# A helical minibinder against a bacterial GYD domain protein

The starting design is a 79-residue minibinder that lays its first and third helices against a bacterial GYD domain protein.

Target: MTKYLIQGTYTADGAKGLLAGGGSTRRQIVGDLVAQLGGSMEAFYFAFGESDVFAIVDVPDAATMTAIALTVGGSGAVAIETTVLITPEEVDAASGIAVNYTPPGG

Starting binder: SEEEEVEEIFEDIFEMLEDMLDQISRGNFEINFDDYFERMRRSLRRIERLPGGGNESRLLQAILLFWIVYKLYMRAVSQ

Predicted complex (target, then binder):
Amino acid sequence: MTKYLIQGTYTADGAKGLLAGGGSTRRQIVGDLVAQLGGSMEAFYFAFGESDVFAIVDVPDAATMTAIALTVGGSGAVAIETTVLITPEEVDAASGIAVNYTPPGG
Amino acid sequence: SEEEEVEEIFEDIFEMLEDMLDQISRGNFEINFDDYFERMRRSLRRIERLPGGGNESRLLQAILLFWIVYKLYMRAVSQ
Repeated sequence: MTKYLIQGTYTADGAKGLLAGGGSTRRQIVGDLVAQLGGSMEAFYFAFGESDVFAIVDVPDAATMTAIALTVGGSGAVAIETTVLITPEEVDAASGIAVNYTPPGG
Repeated sequence: SEEEEVEEIFEDIFEMLEDMLDQISRGNFEINFDDYFERMRRSLRRIERLPGGGNESRLLQAILLFWIVYKLYMRAVSQ
């Protein structure tokens, strides 16, 4: 399972849908979509800022997150941005991995 | 009645929001946003002054949608 932050910014058409359907309906629809794809939605909030909505989802793989992004973003109701989230424990585990790297140009 | 007045104020607010969203979705950025903004501010202040609360969730919804409309308008005019 990989955790993602989803940030959304409504279009005018999407905002009309939010006006008509309400916030809890949007939370339910997105939560059900994530669950159908084998994941779970950890958080869902509307916000007063540059992004209008934030969600945190836990999904099986990047292909699943891509399917969500194409479906939700492709609807024309919301422009979304996704960010992979890494736990502090995962950062700790990464510090034990040996890496050999040749920067561009040597 | 006071209840009917509150309902009419919210209906007017949400109609203004829907109208602004319709104009923006049609690509009309020459709307008189300042007039809508001032009407919206007066309506929100009037609800705040009404005795007997209980309208907090509808007020929050209106403010959120107004914020979304404002951002859409400002993004369009800054292009």

All structures and binding effects described here come from computer prediction, not experiment.

On helix 1, binder Leu21 and Ile24 meet the target helix around Ala12, and Asp22 pairs with target Lys16. Along helix 3, binder Leu60, Ile63, Leu64 and Trp67 gather around target Phe48. Binder Leu65 touches target Leu18 and Leu19, Ile68 rests on Tyr10 and Asp52, and Leu72 covers Thr11 and Ala12. Binder Lys71 forms a salt bridge with target Asp52 and hydrogen-bonds to the backbone of Gly49 and Glu50.

Each mutant is built on, and compared with, the best design so far, called the current lead.

## Helix 3 and the surface beneath it

F14L/I68V/K71I comes out far behind in the prediction, with no reliable binding arrangement. Binder Phe14 only grazes target Leu19, whereas valine shortens a packing side chain and isoleucine removes the charge facing target Asp52. This mutant cannot separate those effects.

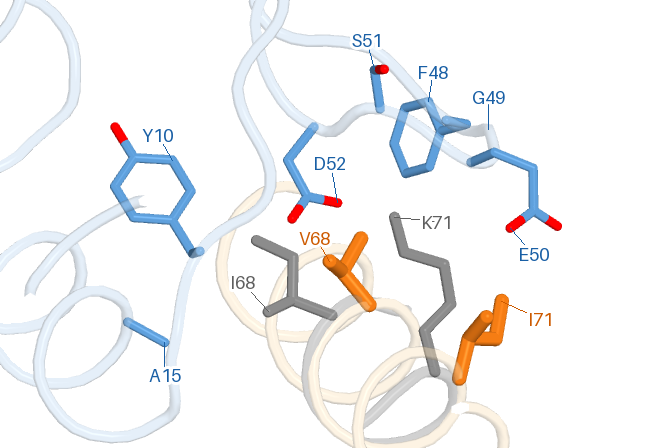
K71I and I68V, overlaid on the earlier design's pose near target Tyr10, Gly49, Glu50 and Asp52, with old side chains gray, new ones orange and target residues blue. Dashes in these pictures mark polar contacts in a single prediction; the text goes by what most predictions agree on, which may be fewer bonds.

K71L alone is predicted to be severely damaging, and again the binder finds no dependable pose. Leucine can neither pair with target Asp52 nor donate side-chain hydrogen bonds to the neighboring loop, which suggests that lysine's amino group anchors the complex.

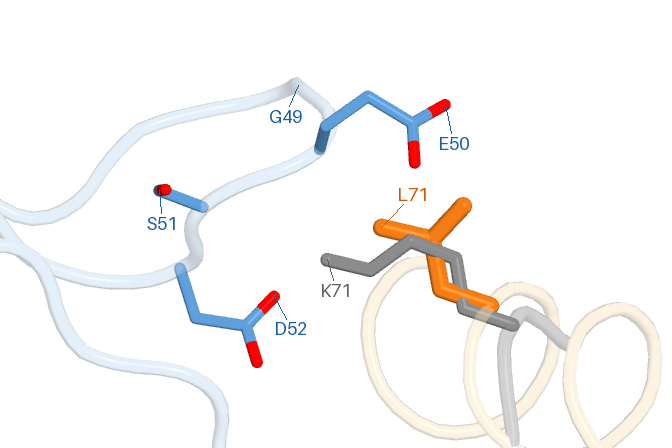
K71L beside target Gly49, Glu50, Ser51 and Asp52.

L64A/L65I/I68L ranks far worse and cannot be placed with confidence. Alanine removes most of the side chain lying on target Phe46 and Phe48, while the other substitutions reshape contacts with Leu18, Leu19 and Tyr10. Hydrophobic character alone appears insufficient.

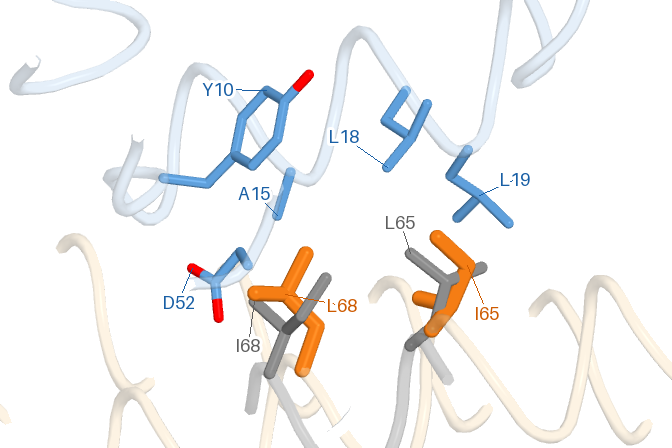
I68L and L65I near target Tyr10, Leu18, Leu19 and Asp52.

Q61F is computed to be favorable and becomes the current lead. Glutamine hardly reaches target Leu19, but phenylalanine packs against Leu18, Leu19 and Gly22. The ring probably buries greasy surface that the polar amide leaves exposed.

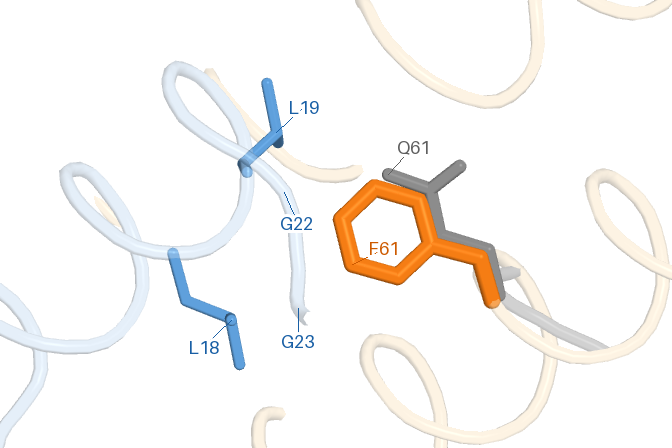
Q61F with target Leu18, Leu19 and Gly22.

I63A/K71M/L72P is expected to hurt badly, and no convincing complex emerges. Losing the lysine may be explanation enough, but alanine also offers less to target Phe48, and proline may distort the binder helix over Thr11 and Ala12.

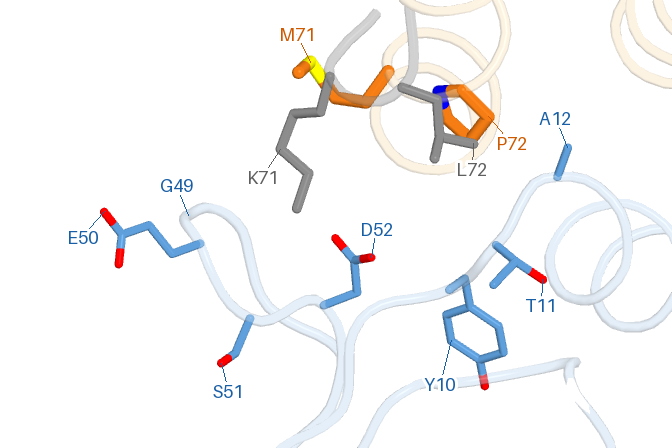
K71M and L72P near target Thr11, Ala12, Glu50 and Asp52.

For D22E/L64I/K71N, the ranking is far worse. Binder Glu22 keeps the salt bridge to target Lys16, and Ile64 still covers Phe46 and Phe48, adding Ala47. The short, neutral Asn71 retains a hydrogen bond to target Gly49 but loses Glu50 and Asp52, the likeliest cause. Elsewhere, binder Leu21 and Ile24 leave target Ala12, and new hydrogen bonds from binder Ser25 and Arg75 do not compensate.

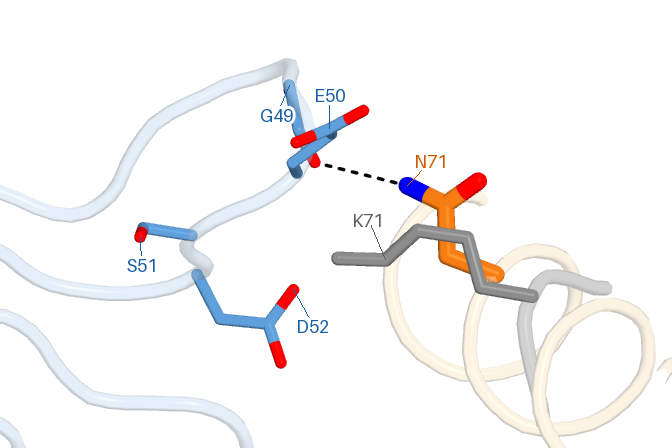
K71N with target Gly49, Glu50 and Asp52.

## Around target Leu19 and Phe48

E18M/S25A/W67Y is predicted to be tolerated, without displacing the current lead. Binder Met18 gains packing on target Lys16 and Leu19, and position 25 remains marginal. Tyr67 covers target Phe48 and Gly49 but lacks tryptophan's backbone hydrogen bond. The gain and loss may cancel, or both may be small.

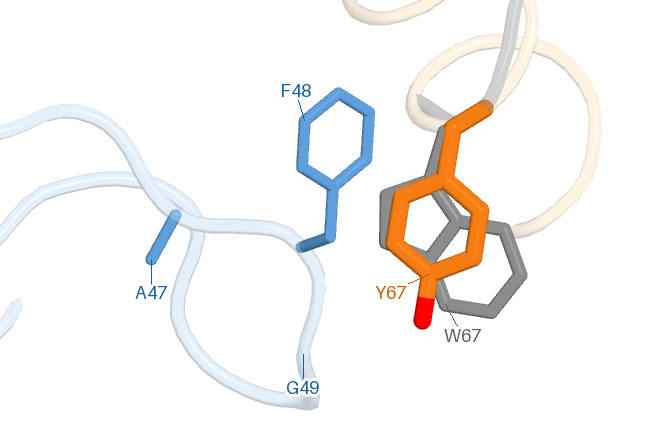
W67Y against target Ala47, Phe48 and Gly49.

L65I makes little difference to the ranking and is not kept. Isoleucine meets target Leu18 and Leu19 as leucine does, and binder Phe14 settles onto Leu19. The earlier L64A/L65I/I68L result therefore probably owes more to its other substitutions.

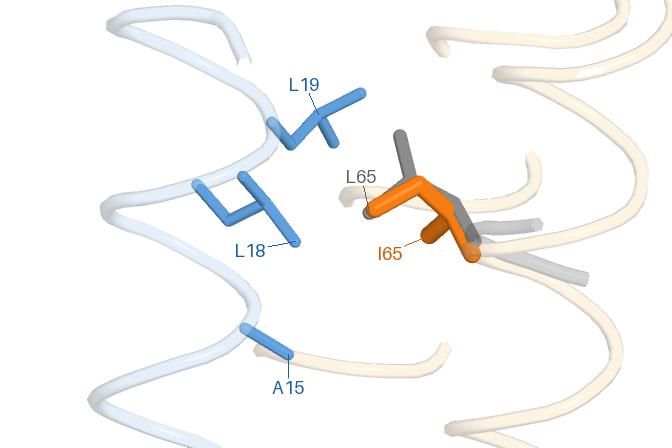
L65I facing target Ala15, Leu18 and Leu19.

I63E/L65M/L72I comes out ahead in the prediction, and all three substitutions are carried forward. Flexible Met65 adds target Ala15 to the Leu18 and Leu19 contacts. Binder Glu63 still leans on target Phe48, presumably through its methylene groups, and Ile72 preserves leucine's contacts. On helix 1, Phe14 and Leu17 close onto target Leu19, and Ser25 hydrogen-bonds to Asp13. Broader coverage may explain the gain, though no single substitution can be credited.

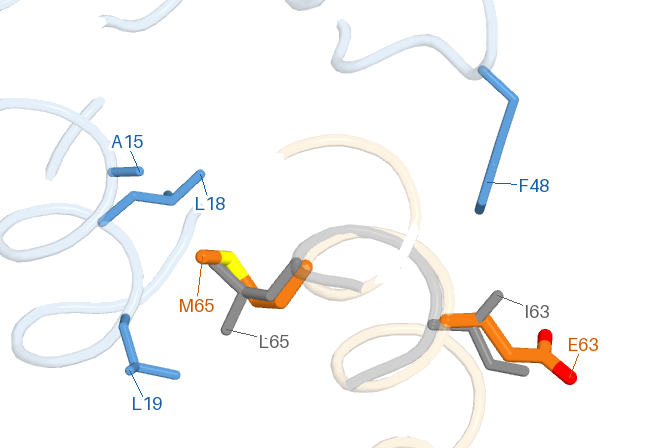
L65M and I63E with target Ala15, Leu18, Leu19 and Phe48.

I24L/W67H/Y70M ranks better and takes over as the current lead. Histidine reproduces tryptophan's packing and its hydrogen bond to target Gly49 with a smaller ring, and binder Lys71 now also packs on Glu50. However, binder Leu24 and Leu21 loosen from target Ala12, and position 70 makes no lasting contact before or after. These contacts do not clearly explain the improvement.

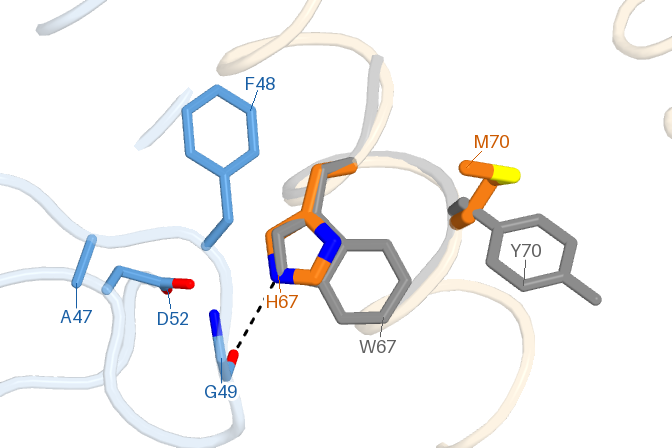
W67H and Y70M near target Phe48, Gly49 and Asp52.

## Helix 1 and the interface rim

L21V/L64G/R75T is computed to be strongly unfavorable. Binder Val21 no longer reaches target Leu19, Gly64 gives up Phe46 and nearly all contact with Phe48, and Thr75 loses arginine's faint touch on Thr9. Binder Glu63 also leaves Phe48. Smaller side chains probably leave gaps on both hydrophobic patches, and glycine may weaken the helix.

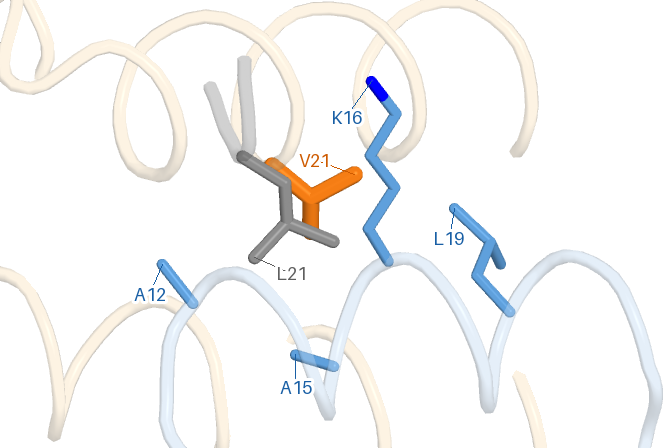
L21V near target Ala15, Lys16 and Leu19.

E3S/S25A/N32P ranks about level, so the current lead stays. Binder positions 3 and 32 have no stable target contacts in either form. Ala25 gives up serine's hydrogen bond to target Asp13, suggesting that this bond contributes little.

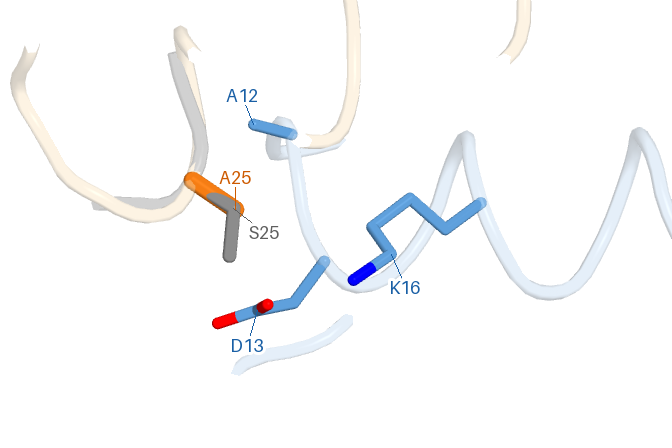
S25A beside target Ala12, Asp13 and Lys16.

L60R is computed to be neutral and is not adopted. Arginine packs on target Phe48 as leucine does, probably using its hydrocarbon stem while the charge stays in solvent.

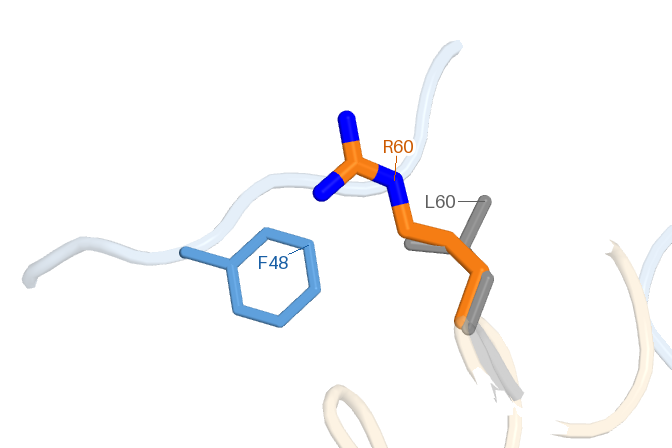
L60R next to target Phe48.

With F14K, the prediction is essentially unchanged, as is the current lead. Lysine only brushes target Leu19, where phenylalanine packs. Binder Leu17, Leu21, Phe61 and Met65 also surround that leucine, which may make the ring dispensable.

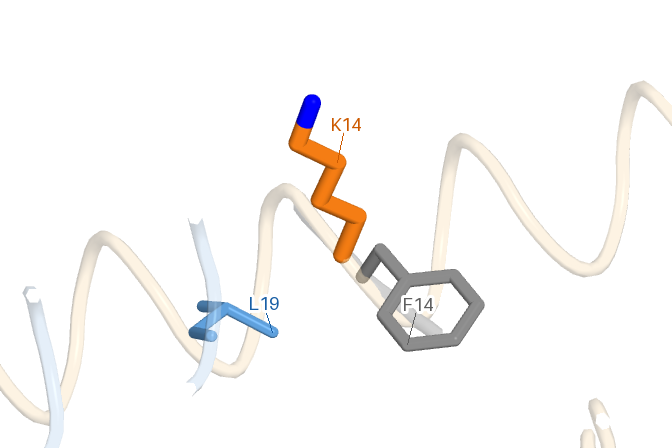
F14K next to target Leu19.

E11A/M20I/I47L comes out behind in the prediction, although none of these binder positions steadily touches the target before or after. Binder Glu18 loses its packing on target Leu19, Ser25 its bond to Asp13, and His67 its packing on Gly49. Similar losses are tolerated in other mutants, so the cause is unclear; altered packing within the binder is one possibility.

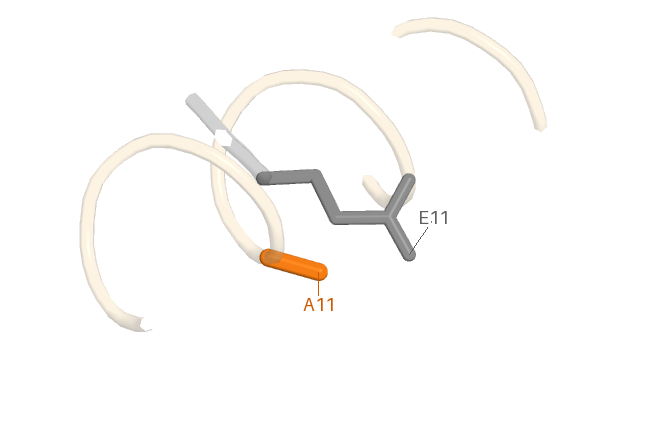
E11A, with no target residue close enough to be drawn.

## Where both helices meet the target

L17F/S25V/I68S is expected to hurt greatly. Binder Phe17 maintains contact with target Leu19, and Val25 exchanges the Asp13 hydrogen bond for packing on Ala12 and Asp13. Ser68 hydrogen-bonds to target Asp52 but abandons Tyr10, while binder Lys71 stops packing on Glu50. Removing the hydrophobic bulk beside the salt bridge is a plausible cause, though it is not isolated.

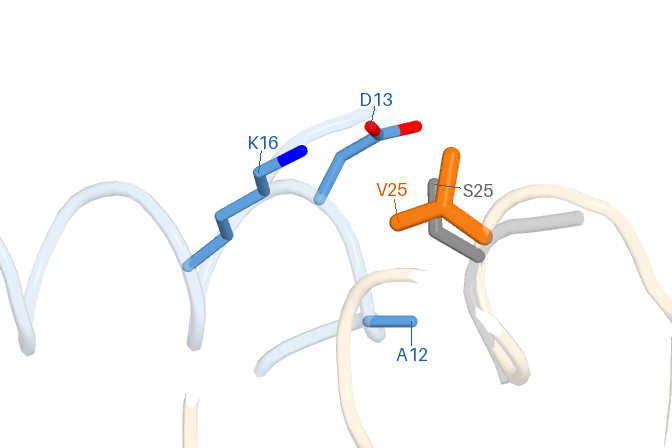
S25V with target Ala12, Asp13 and Lys16.

The D22T/F61W/M65R mutant ranks far worse and has no trustworthy pose. Threonine cannot form aspartate's salt bridge to target Lys16, tryptophan may crowd Leu18 and Leu19, and arginine brings charge into that same nonpolar patch. Any of these could be responsible.

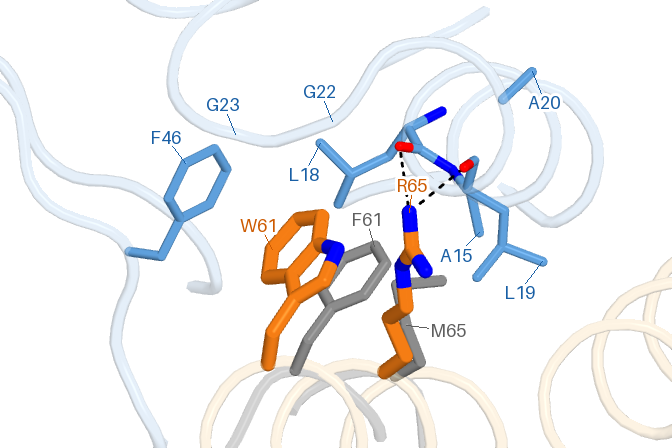
F61W and M65R near target Ala15, Leu18, Leu19 and Gly22.

K71F/I72T/R75H is predicted to be highly damaging. Binder Phe71 packs on target Glu50 but forfeits the salt bridge and backbone hydrogen bonds. Thr72 trades packing on target Thr11 for a hydrogen bond to the Tyr10 backbone, and His75 makes no steady contact. As with every other replacement of Lys71, the missing charge is the main suspect.

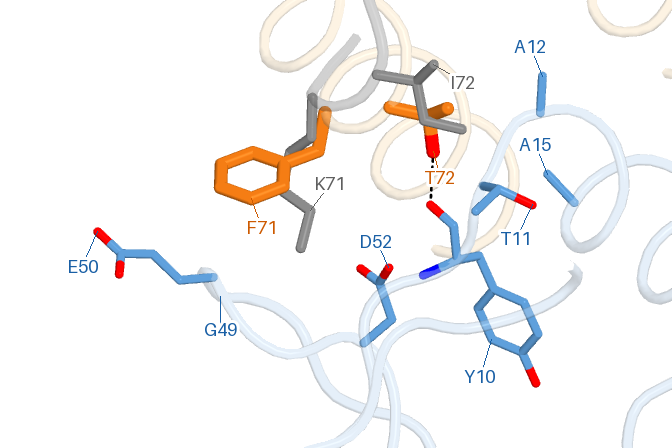
K71F and I72T near target Tyr10, Thr11, Glu50 and Asp52.

## What the target asks of a binder

The best design carries I24L/Q61F/I63E/L65M/W67H/Y70M/L72I. It ranks far better than the start, and its interface is predicted with confidence.

Final binder: SEEEEVEEIFEDIFEMLEDMLDQLSRGNFEINFDDYFERMRRSLRRIERLPGGGNESRLLFAELMFHIVMKIYMRAVSQ

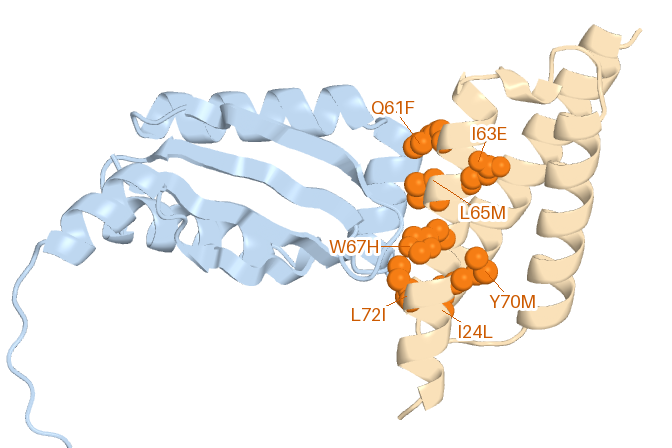
The final complex, with the target pale blue, the binder pale orange and side chains that differ from the start as orange spheres.

The predictions most clearly favor lysine at binder position 71, joining target Asp52 to the Gly49–Glu50 backbone. They also favor nonpolar cover for target Leu18 and Leu19, from phenylalanine at binder position 61 and methionine, leucine or isoleucine at 65.

On evidence from combined substitutions, they favor keeping binder Leu64 on target Phe46 and Phe48, Ile68 on Tyr10, and an aliphatic residue at 72 on Thr11 and Ala12. The same caution applies to an aromatic ring at binder position 67 over target Phe48 and Gly49, Leu21 against the target helix, and an acid at 22 opposite Lys16.

Binder positions 14, 60 and 63 accept charged side chains in the models. The predictions argue against neutralizing position 71 and, less conclusively, against shrinking the central hydrophobic residues or putting charge into the Leu18–Leu19 patch.